The nanobody covers a mixed surface on its target, the DUF2147 domain-containing protein from Xanthomonadaceae: strands and neighboring loops where hydrophobic and aromatic side chains sit among acids, lysines and arginines. No binder described here has been made or tested; every structure is a computed model, and every effect on binding is a prediction.

Target sequence: MKSASCLFGLLLLSVGGSAAAQQAPTCPTLPPAAGLEWKQLAGADYLSCKALTADGREVLGVMFTTRDPGLSLPRDRREEKGQLAEEDFYWYRPDLGGRELVNRRVAVIELGKKRYAQVWIDAGDNLELGSLQGLTQRLDMQPASLALGR

Starting nanobody sequence: QVQLQESGGGLVQAGGSLRLSCATSTHILDYHNLAWFRQAPGKEREFVAVLFGGYGMPDYANSVKNRFTISRDNAKNTVYLQMNSLKPEDTAVYYCAASRDGFPSTNPKYFDNWGQGTQVTVSS

Co-folded model of the target and the binder:
Amino acid sequence: MKSASCLFGLLLLSVGGSAAAQQAPTCPTLPPAAGLEWKQLAGADYLSCKALTADGREVLGVMFTTRDPGLSLPRDRREEKGQLAEEDFYWYRPDLGGRELVNRRVAVIELGKKRYAQVWIDAGDNLELGSLQGLTQRLDMQPASLALGR
Amino acid sequence: QVQLQESGGGLVQAGGSLRLSCATSTHILDYHNLAWFRQAPGKEREFVAVLFGGYGMPDYANSVKNRFTISRDNAKNTVYLQMNSLKPEDTAVYYCAASRDGFPSTNPKYFDNWGQGTQVTVSS
């Protein structure tokens, strides 16, 4: 391990977790006040982050990929405009039907060249939906996105 | 109305292999998530495997990881489940399911199209 002993290592001498973190992508940091916990799955070219409430509801998900996920997101299903860092995007209402899906959203955000975040929300009501949208737009997604595929 | 048709089930001895097929009546690329679920008698339907998104990112239940492989053939509008190293605990009716939106979930409530199922029985 070339970096374990210098300042960089600095980085080599501080053998440790920093090098491991760069080798394994990790889901973005959640604020503790959100009361959410990630369930993480990593594949060869994706990272899936599912946020669960304490009672086990899957309420927010982010999937990082290096390829466009190829979703059909028609204009007539746009709901809210969003912004993550400097990237504008739209939240869409997915076409699954049913009244309970009214507080469900999906989005695709291009984080950089060939770097995408696919986001979905399954909220219990419109207040939780707004809270989860705000949370999503405050996440620092770049470390997870940049670590993927390296 | 989309029709999903499973085939390839049957009786197999423990340690054996089967390949399940699921044909769709429409273009498979119209669905962003494609999955297999299974249901044993007296149990709830449980997730087995999924292909997420347009290029098909696979995910698996822990109980089948490294033994089962999900795949698809877009030209044939068919999704497959290759099941190796089968155990008696894998005995169930296996269902193919599809979802139109891109929500990458393993919860069956997000799948709006289902097949009729195919029986897999693994004997010791």

Residues are numbered sequentially along each chain, not by an antibody scheme. In the starting model, binder CDR2 places Phe52 and Met57 against target Met63, with Met57 also touching target Tyr46, while Tyr55 lies on target Thr65 and Arg67. In CDR3, Asp101 pairs with target Arg104, Lys109 pairs with target Asp122, and Phe103 and Pro104 cover target Trp120. This binder is the first template; a design replaces it only by coming out ahead.

## Design 1: positions 101, 104, 106 and 110

The mutations, all in CDR3, are leucine in place of Asp101, leucine in place of Pro104, isoleucine in place of Thr106 and glutamate in place of Tyr110. The design comes out behind in the prediction, and the template stays. In the template, Asp101 forms a salt bridge with target Arg104, Pro104 covers target Met63 and Trp120, and Tyr110 contacts target Arg104 and Asp122; Thr106 has no steady contact. The model does not place the new side chains reliably. Glutamate near target Asp122 may add repulsion, but the four effects cannot be separated.

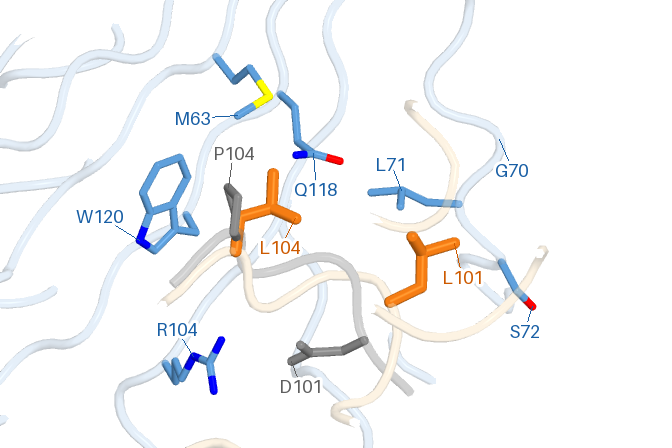
Leucine in place of Pro104 and of Asp101, laid onto the template's pose, with old side chains gray, new ones orange and target residues, including Met63, Arg104 and Trp120, blue. Each close-up shows one of several predicted models, with close polar atoms joined by dashes; the text follows the consensus of the predictions, so the two can differ.

## Design 2: positions 54 and 105

Leucine in place of Gly54 in CDR2 is combined with threonine in place of Ser105 in CDR3. Predicted binding is unchanged, so the template stays. Gly54 shares a backbone-to-backbone hydrogen bond with target Pro69, whereas Leu54 only grazes that residue. Ser105 hydrogen-bonds to target Glu58, and Thr105 has no steady contact. Elsewhere, binder Asp59 now touches target Leu41, which may offset part of the loss.

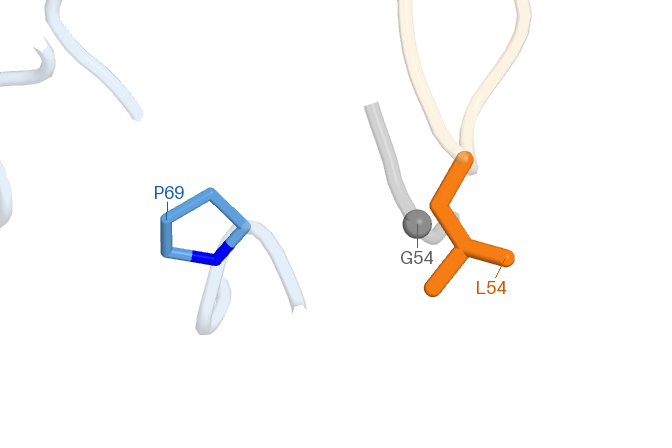
Leucine in place of Gly54, near target Pro69.

## Design 3: positions 32, 52, 103 and 110

This design carries tyrosine in place of His32 in CDR1, proline in place of Phe52 in CDR2, and tryptophan in place of Phe103 and arginine in place of Tyr110 in CDR3. Predicted binding is reduced; the template stands. The original residues touch target Leu71 (His32), Met63 (Phe52), Trp120 (Phe103), and Arg104 and Asp122 (Tyr110). None of the replacements is placed with confidence. Proline is smaller than phenylalanine and lacks its ring, so it probably covers target Met63 less well, though the other three mutations may matter as much.

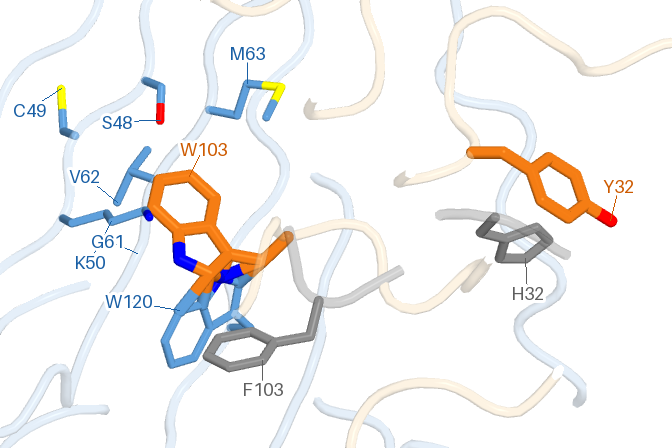
Tryptophan in place of Phe103 and tyrosine in place of His32, with target residues including Met63 and Trp120.

## Design 4: position 105

Threonine in place of Ser105 is the only mutation. The prediction shows no change, and the template is kept. Ser105 hydrogen-bonds to target Glu58; the position of Thr105 is uncertain in the model. Both side chains carry a hydroxyl group, which probably explains why the exchange is tolerated.

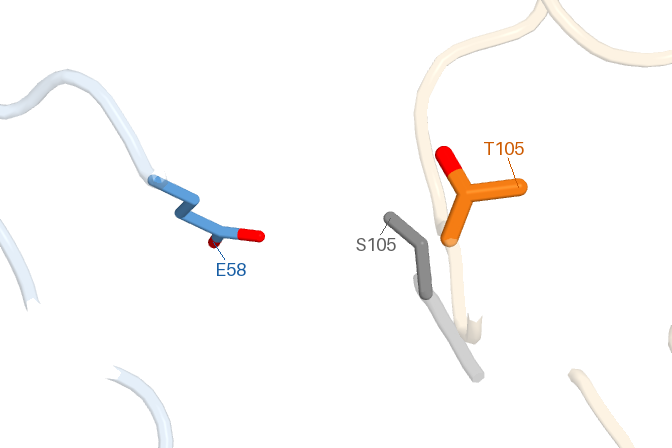
Threonine in place of Ser105, beside target Glu58.

## Design 5: positions 57 and 110

Serine in place of Met57 in CDR2 is paired with phenylalanine in place of Tyr110 in CDR3. The pair comes out behind in the prediction, leaving the template as it was. Met57 covers target Tyr46 and Met63, and Tyr110 both touches and hydrogen-bonds to target Asp122. Neither new contact is modelled reliably. Serine is short and polar, likely a poor substitute for methionine on this greasy patch, but the share due to Phe110 is unknown.

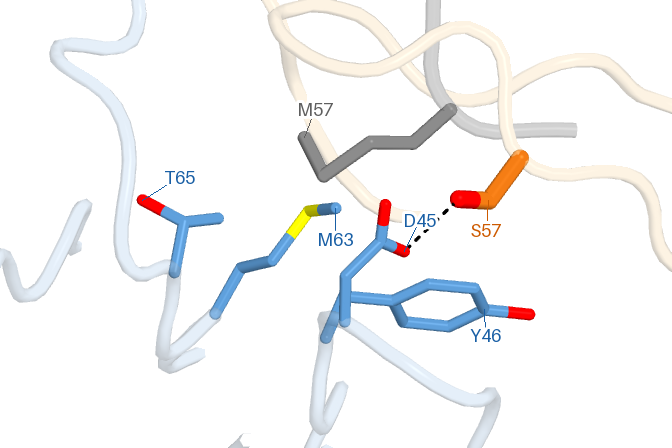
Serine in place of Met57, with target residues Asp45, Tyr46, Met63 and Thr65.

## Design 6: position 110

Histidine replaces Tyr110, with nothing else altered. Predicted binding is reduced, and the template remains. Tyr110 lies against target Arg104 and Asp122 and hydrogen-bonds to the latter, whereas the model gives no dependable placement for His110. The smaller, more polar ring probably covers this spot less fully.

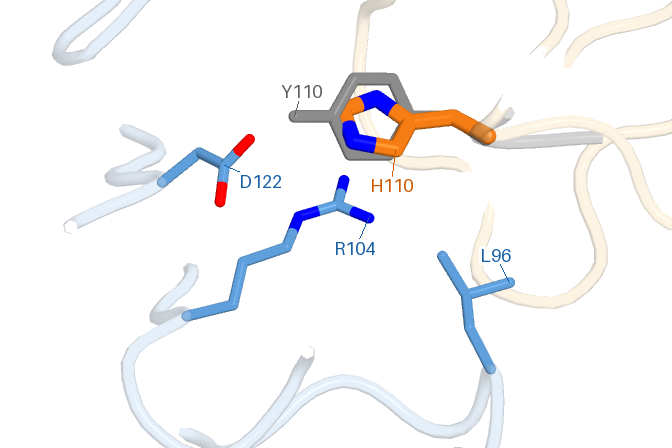
Histidine in place of Tyr110, laid onto the template's pose near target Leu96, Arg104 and Asp122.

## Design 7: positions 32 and 101

Here tyrosine in place of His32 joins tryptophan in place of Asp101. The result is behind the template, which is retained. His32 touches target Leu71; Asp101 contacts target Pro94 and Leu96 and pairs with target Arg104. The new contacts are unresolved. Tryptophan is far bulkier than aspartate and may not fit here, although the pair does not show which mutation costs more.

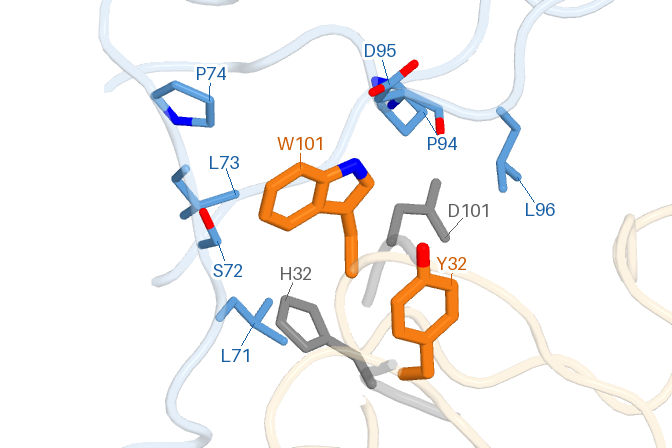
Tryptophan in place of Asp101 and tyrosine in place of His32, laid onto the template's pose near target residues including Leu71, Pro94 and Leu96.

## Design 8: position 54

Serine takes the place of Gly54 in CDR2. The design comes out ahead in the prediction and becomes the template. The contacts do not explain why: the backbone hydrogen bond with target Pro69 disappears, and Ser54 gains no steady contact of its own. The one recorded gain is remote, with binder Phe103 now touching target Asp122.

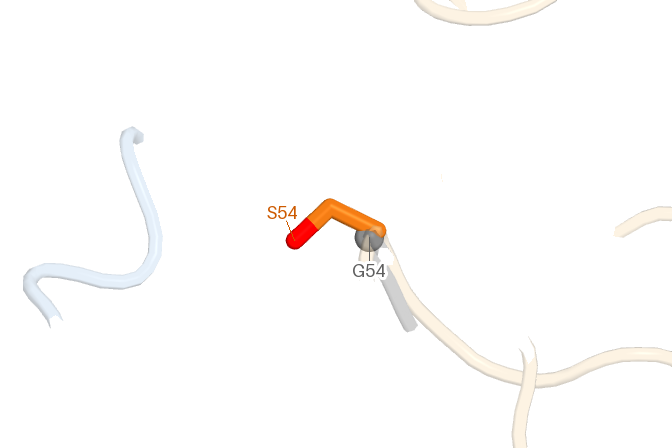
Serine in place of Gly54, with the earlier binder laid onto the new pose and no target residue close enough to be drawn.

## Design 9: position 109

The mutation is proline in place of Lys109 in CDR3. Predicted binding is greatly reduced, so the template with Ser54 stays. Lys109 forms a salt bridge with target Asp122, despite sitting close to the like charge of target Arg104. Pro109 is not placed confidently, but it has no charge or polar side-chain group to offer target Asp122, a likely reason for the loss.

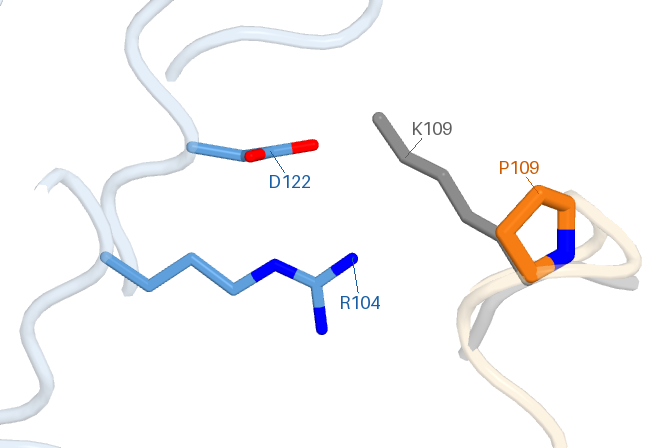
Proline in place of Lys109, laid onto the template's pose near target Arg104 and Asp122.

## Design 10: position 101

Phenylalanine stands in place of Asp101. This design falls far behind in the prediction; the template is unchanged. Asp101 now touches only target Leu96, and the model cannot settle how Phe101 would sit. The large ring may be too bulky for this position.

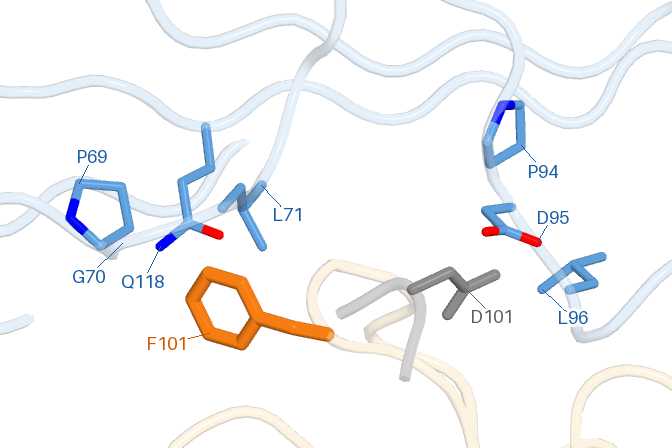
Phenylalanine in place of Asp101, laid onto the template's pose near target residues including Pro94, Asp95 and Leu96.

## Design 11: position 55

Alanine replaces Tyr55 in CDR2. Predicted binding is reduced, and the template holds. Tyr55 covers target Thr65 and Arg67, while Ala55 merely grazes Arg67. Binder Phe103 also loses its contact with target Asp122. Alanine is probably too small to cover what the tyrosine covers.

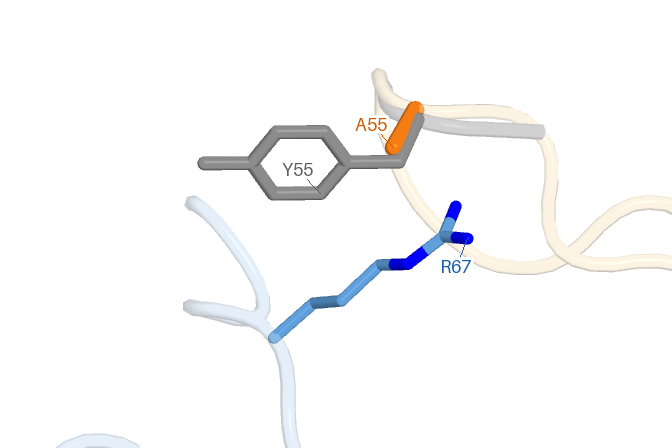
Alanine in place of Tyr55 near target Arg67, with the earlier binder laid onto the new pose.

## Design 12: positions 57 and 109

Threonine in place of Met57 is combined with asparagine in place of Lys109. The design comes out behind in the prediction, and the template is kept. Met57 rests on target Tyr46 and Met63, and Lys109 pairs with target Asp122; neither replacement is modelled with confidence. Threonine is shorter and more polar than methionine and probably covers less hydrophobic surface, but the contribution of Asn109 cannot be isolated.

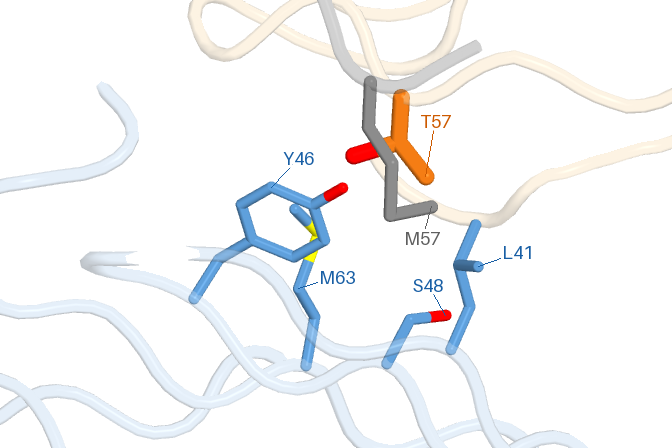
Threonine in place of Met57, with target Leu41, Tyr46, Ser48 and Met63.

## Design 13: positions 101, 105, 109 and 110

Four CDR3 mutations come together: leucine in place of Asp101, threonine in place of Ser105, asparagine in place of Lys109 and phenylalanine in place of Tyr110. Predicted binding is improved, and this design becomes the template. The binder shifts on the target. Leu101 covers target Pro94, Asp95 and Leu96; Thr105 trades the hydrogen bond to target Glu58 for contact with Trp120; and Asn109 keeps a hydrogen bond to target Asp122 without lysine's charge beside Arg104. Phe110 reaches target Pro94 and Trp120 as well as Arg104 and Asp122.

Binder Phe103 gains target Leu71 and Val106 but loses Asp122, and Tyr55 gains a hydrogen bond to target Gln118. His32 loses target Leu71, and Pro104 loses target Trp120. Greater hydrophobic cover may account for the gain, but no single mutation can be credited.

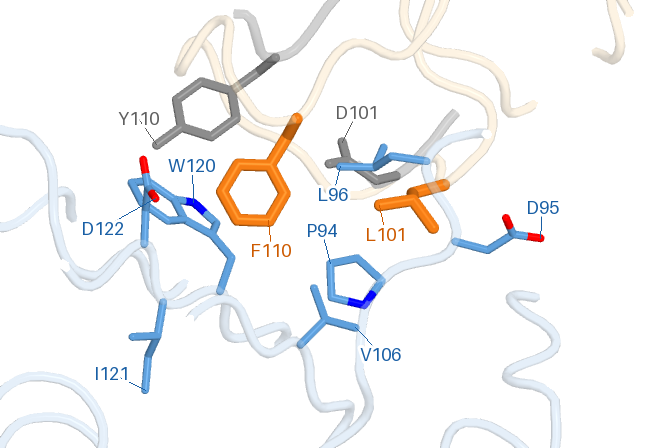
Phenylalanine in place of Tyr110 and leucine in place of Asp101, with target residues including Pro94, Leu96, Trp120 and Asp122.

## Design 14: positions 101 and 110

Asparagine in place of Leu101 accompanies histidine in place of Phe110. The design lands far behind the template, which stays. Leu101 covers target Pro94, Asp95 and Leu96, and Phe110 spans target Pro94, Arg104, Trp120 and Asp122. The new side chains have no dependable placement. Both are more polar than those they replace, which probably weakens hydrophobic cover, though their separate costs are unknown.

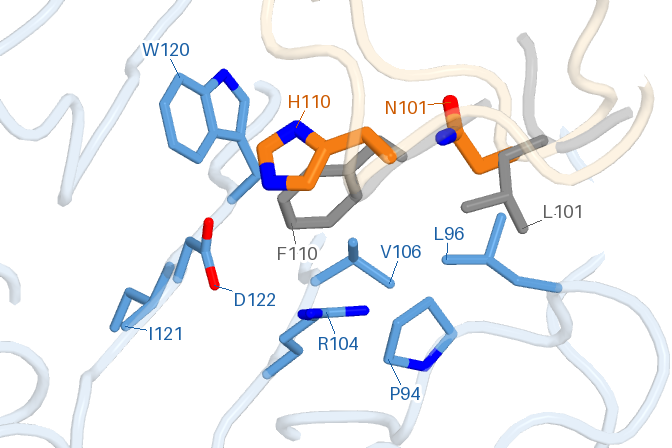
Histidine in place of Phe110 and asparagine in place of Leu101, laid onto the template's pose near target residues including Pro94, Leu96 and Trp120.

## Design 15: positions 100, 103, 105 and 107

The CDR3 mutations are serine in place of Arg100, leucine in place of Phe103, isoleucine in place of Thr105 and aspartate in place of Asn107. Predicted binding drops sharply, and the template stands. Arg100 only grazes target Asp95 and Gly97, but Phe103 covers a wide patch including target Leu71, Val106 and Val108. Thr105 touches target Trp120, and Asn107 hydrogen-bonds to target Asp122 and the backbone of Glu58. The replacements are not placed reliably. Aspartate near target Asp122 may add repulsion, one possible factor among four.

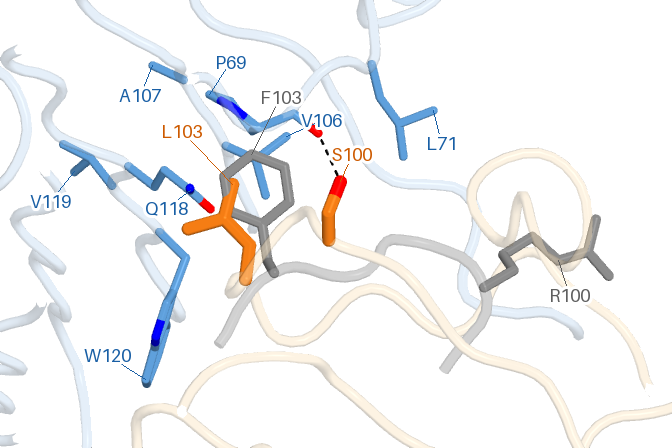
Leucine in place of Phe103 and serine in place of Arg100, with target residues including Leu71, Val106 and Trp120.

## Design 16: position 102

Aspartate is introduced in place of Gly102 in CDR3. The design comes out ahead in the prediction and is the new template. Gly102 grazes target Leu71, and Asp102 makes fuller contact with it. Elsewhere, binder Asp59 gains contact and a hydrogen bond with target Tyr46, and the side chain of binder Lys65 hydrogen-bonds to the backbone of target Ala42. An acid beside leucine is not an obvious match, so the contacts explain the gain only in part.

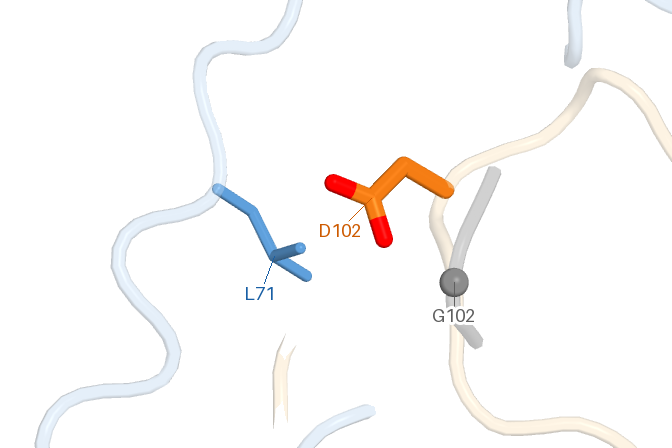
Aspartate in place of Gly102, beside target Leu71.

## Design 17: positions 58 and 107

Threonine in place of Pro58 in CDR2 is joined by glycine in place of Asn107 in CDR3. Predicted binding is improved, and the design replaces the template. Thr58 just grazes target Leu41. Gly107 gives up the asparagine's hydrogen bonds to target Asp122 and the Glu58 backbone, along with its contact with Trp120. Nearby, binder Asp59 exchanges its hydrogen bond to target Tyr46 for salt bridges with target Lys39 and Lys50, and the backbone of Tyr60 hydrogen-bonds to target Lys39. Tyr55 loses a backbone hydrogen bond to target Arg67 and its contact with Pro69. The new charge pairing may outweigh these losses, but the two mutations are not separated.

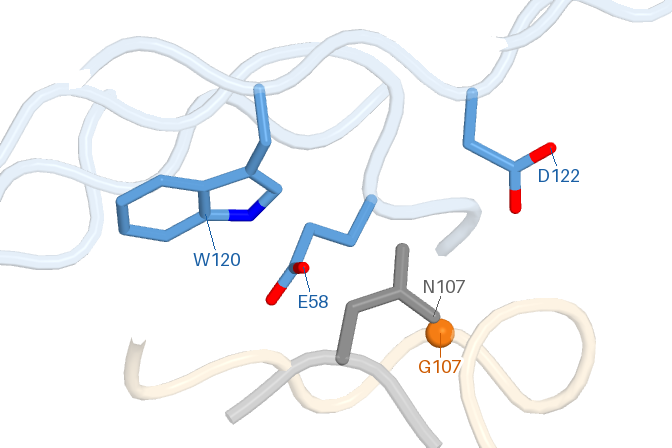
Glycine in place of Asn107, with target Glu58, Trp120 and Asp122.

## The best design

The last template is the best design overall, and its predicted binding is far better than that of the starting nanobody. It carries Ser54, Thr58, Leu101, Asp102, Thr105, Gly107, Asn109 and Phe110.

Best nanobody sequence: QVQLQESGGGLVQAGGSLRLSCATSTHILDYHNLAWFRQAPGKEREFVAVLFGSYGMTDYANSVKNRFTISRDNAKNTVYLQMNSLKPEDTAVYYCAASRLDFPTTGPNFFDNWGQGTQVTVSS

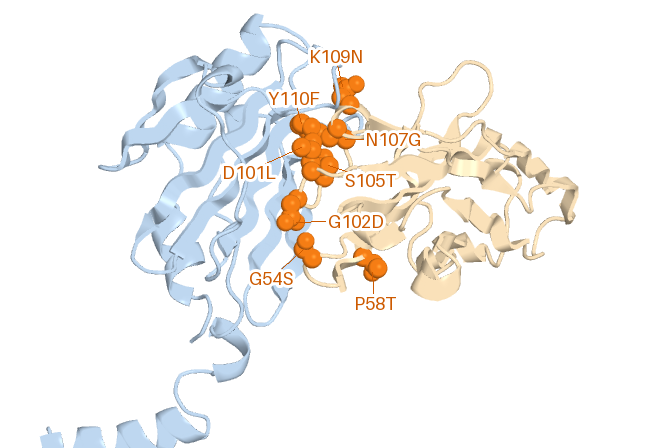
The whole final complex, with the target pale blue, the binder pale orange and the side chains that differ from the start shown as orange spheres.

## What this target wants from a binder

The predictions favor hydrophobic and aromatic cover framed by a few well-placed polar contacts. In CDR2, Met57 suits target Leu41 and Tyr46; both small, polar replacements came in losing pairs. Tyr55 should stay large, since alanine alone reduces predicted binding. Phe52 covers target Met63, though its replacement was tried only in a group. Asp59 complements target Lys39 and Lys50. Serine is favored at position 54, for reasons the contacts leave open.

In CDR3, position 110 favors an aromatic ring: histidine alone is worse than tyrosine, while phenylalanine appears in both a losing and a winning combination. Position 101 appears to suit leucine in the final setting; phenylalanine there is strongly disfavored in the starting CDR3. Phe103 covers target Val106 and Trp120, and its replacements appear only in losing groups. Position 109 needs a partner for target Asp122, a role lysine or asparagine can fill and proline cannot. Serine and threonine are interchangeable at position 105 in the starting binder, and aspartate is favored over glycine at 102.

The main things to avoid are bulky rings at position 101, small side chains at 55 and, more tentatively, short polar ones at 57 and added acids close to target Asp122.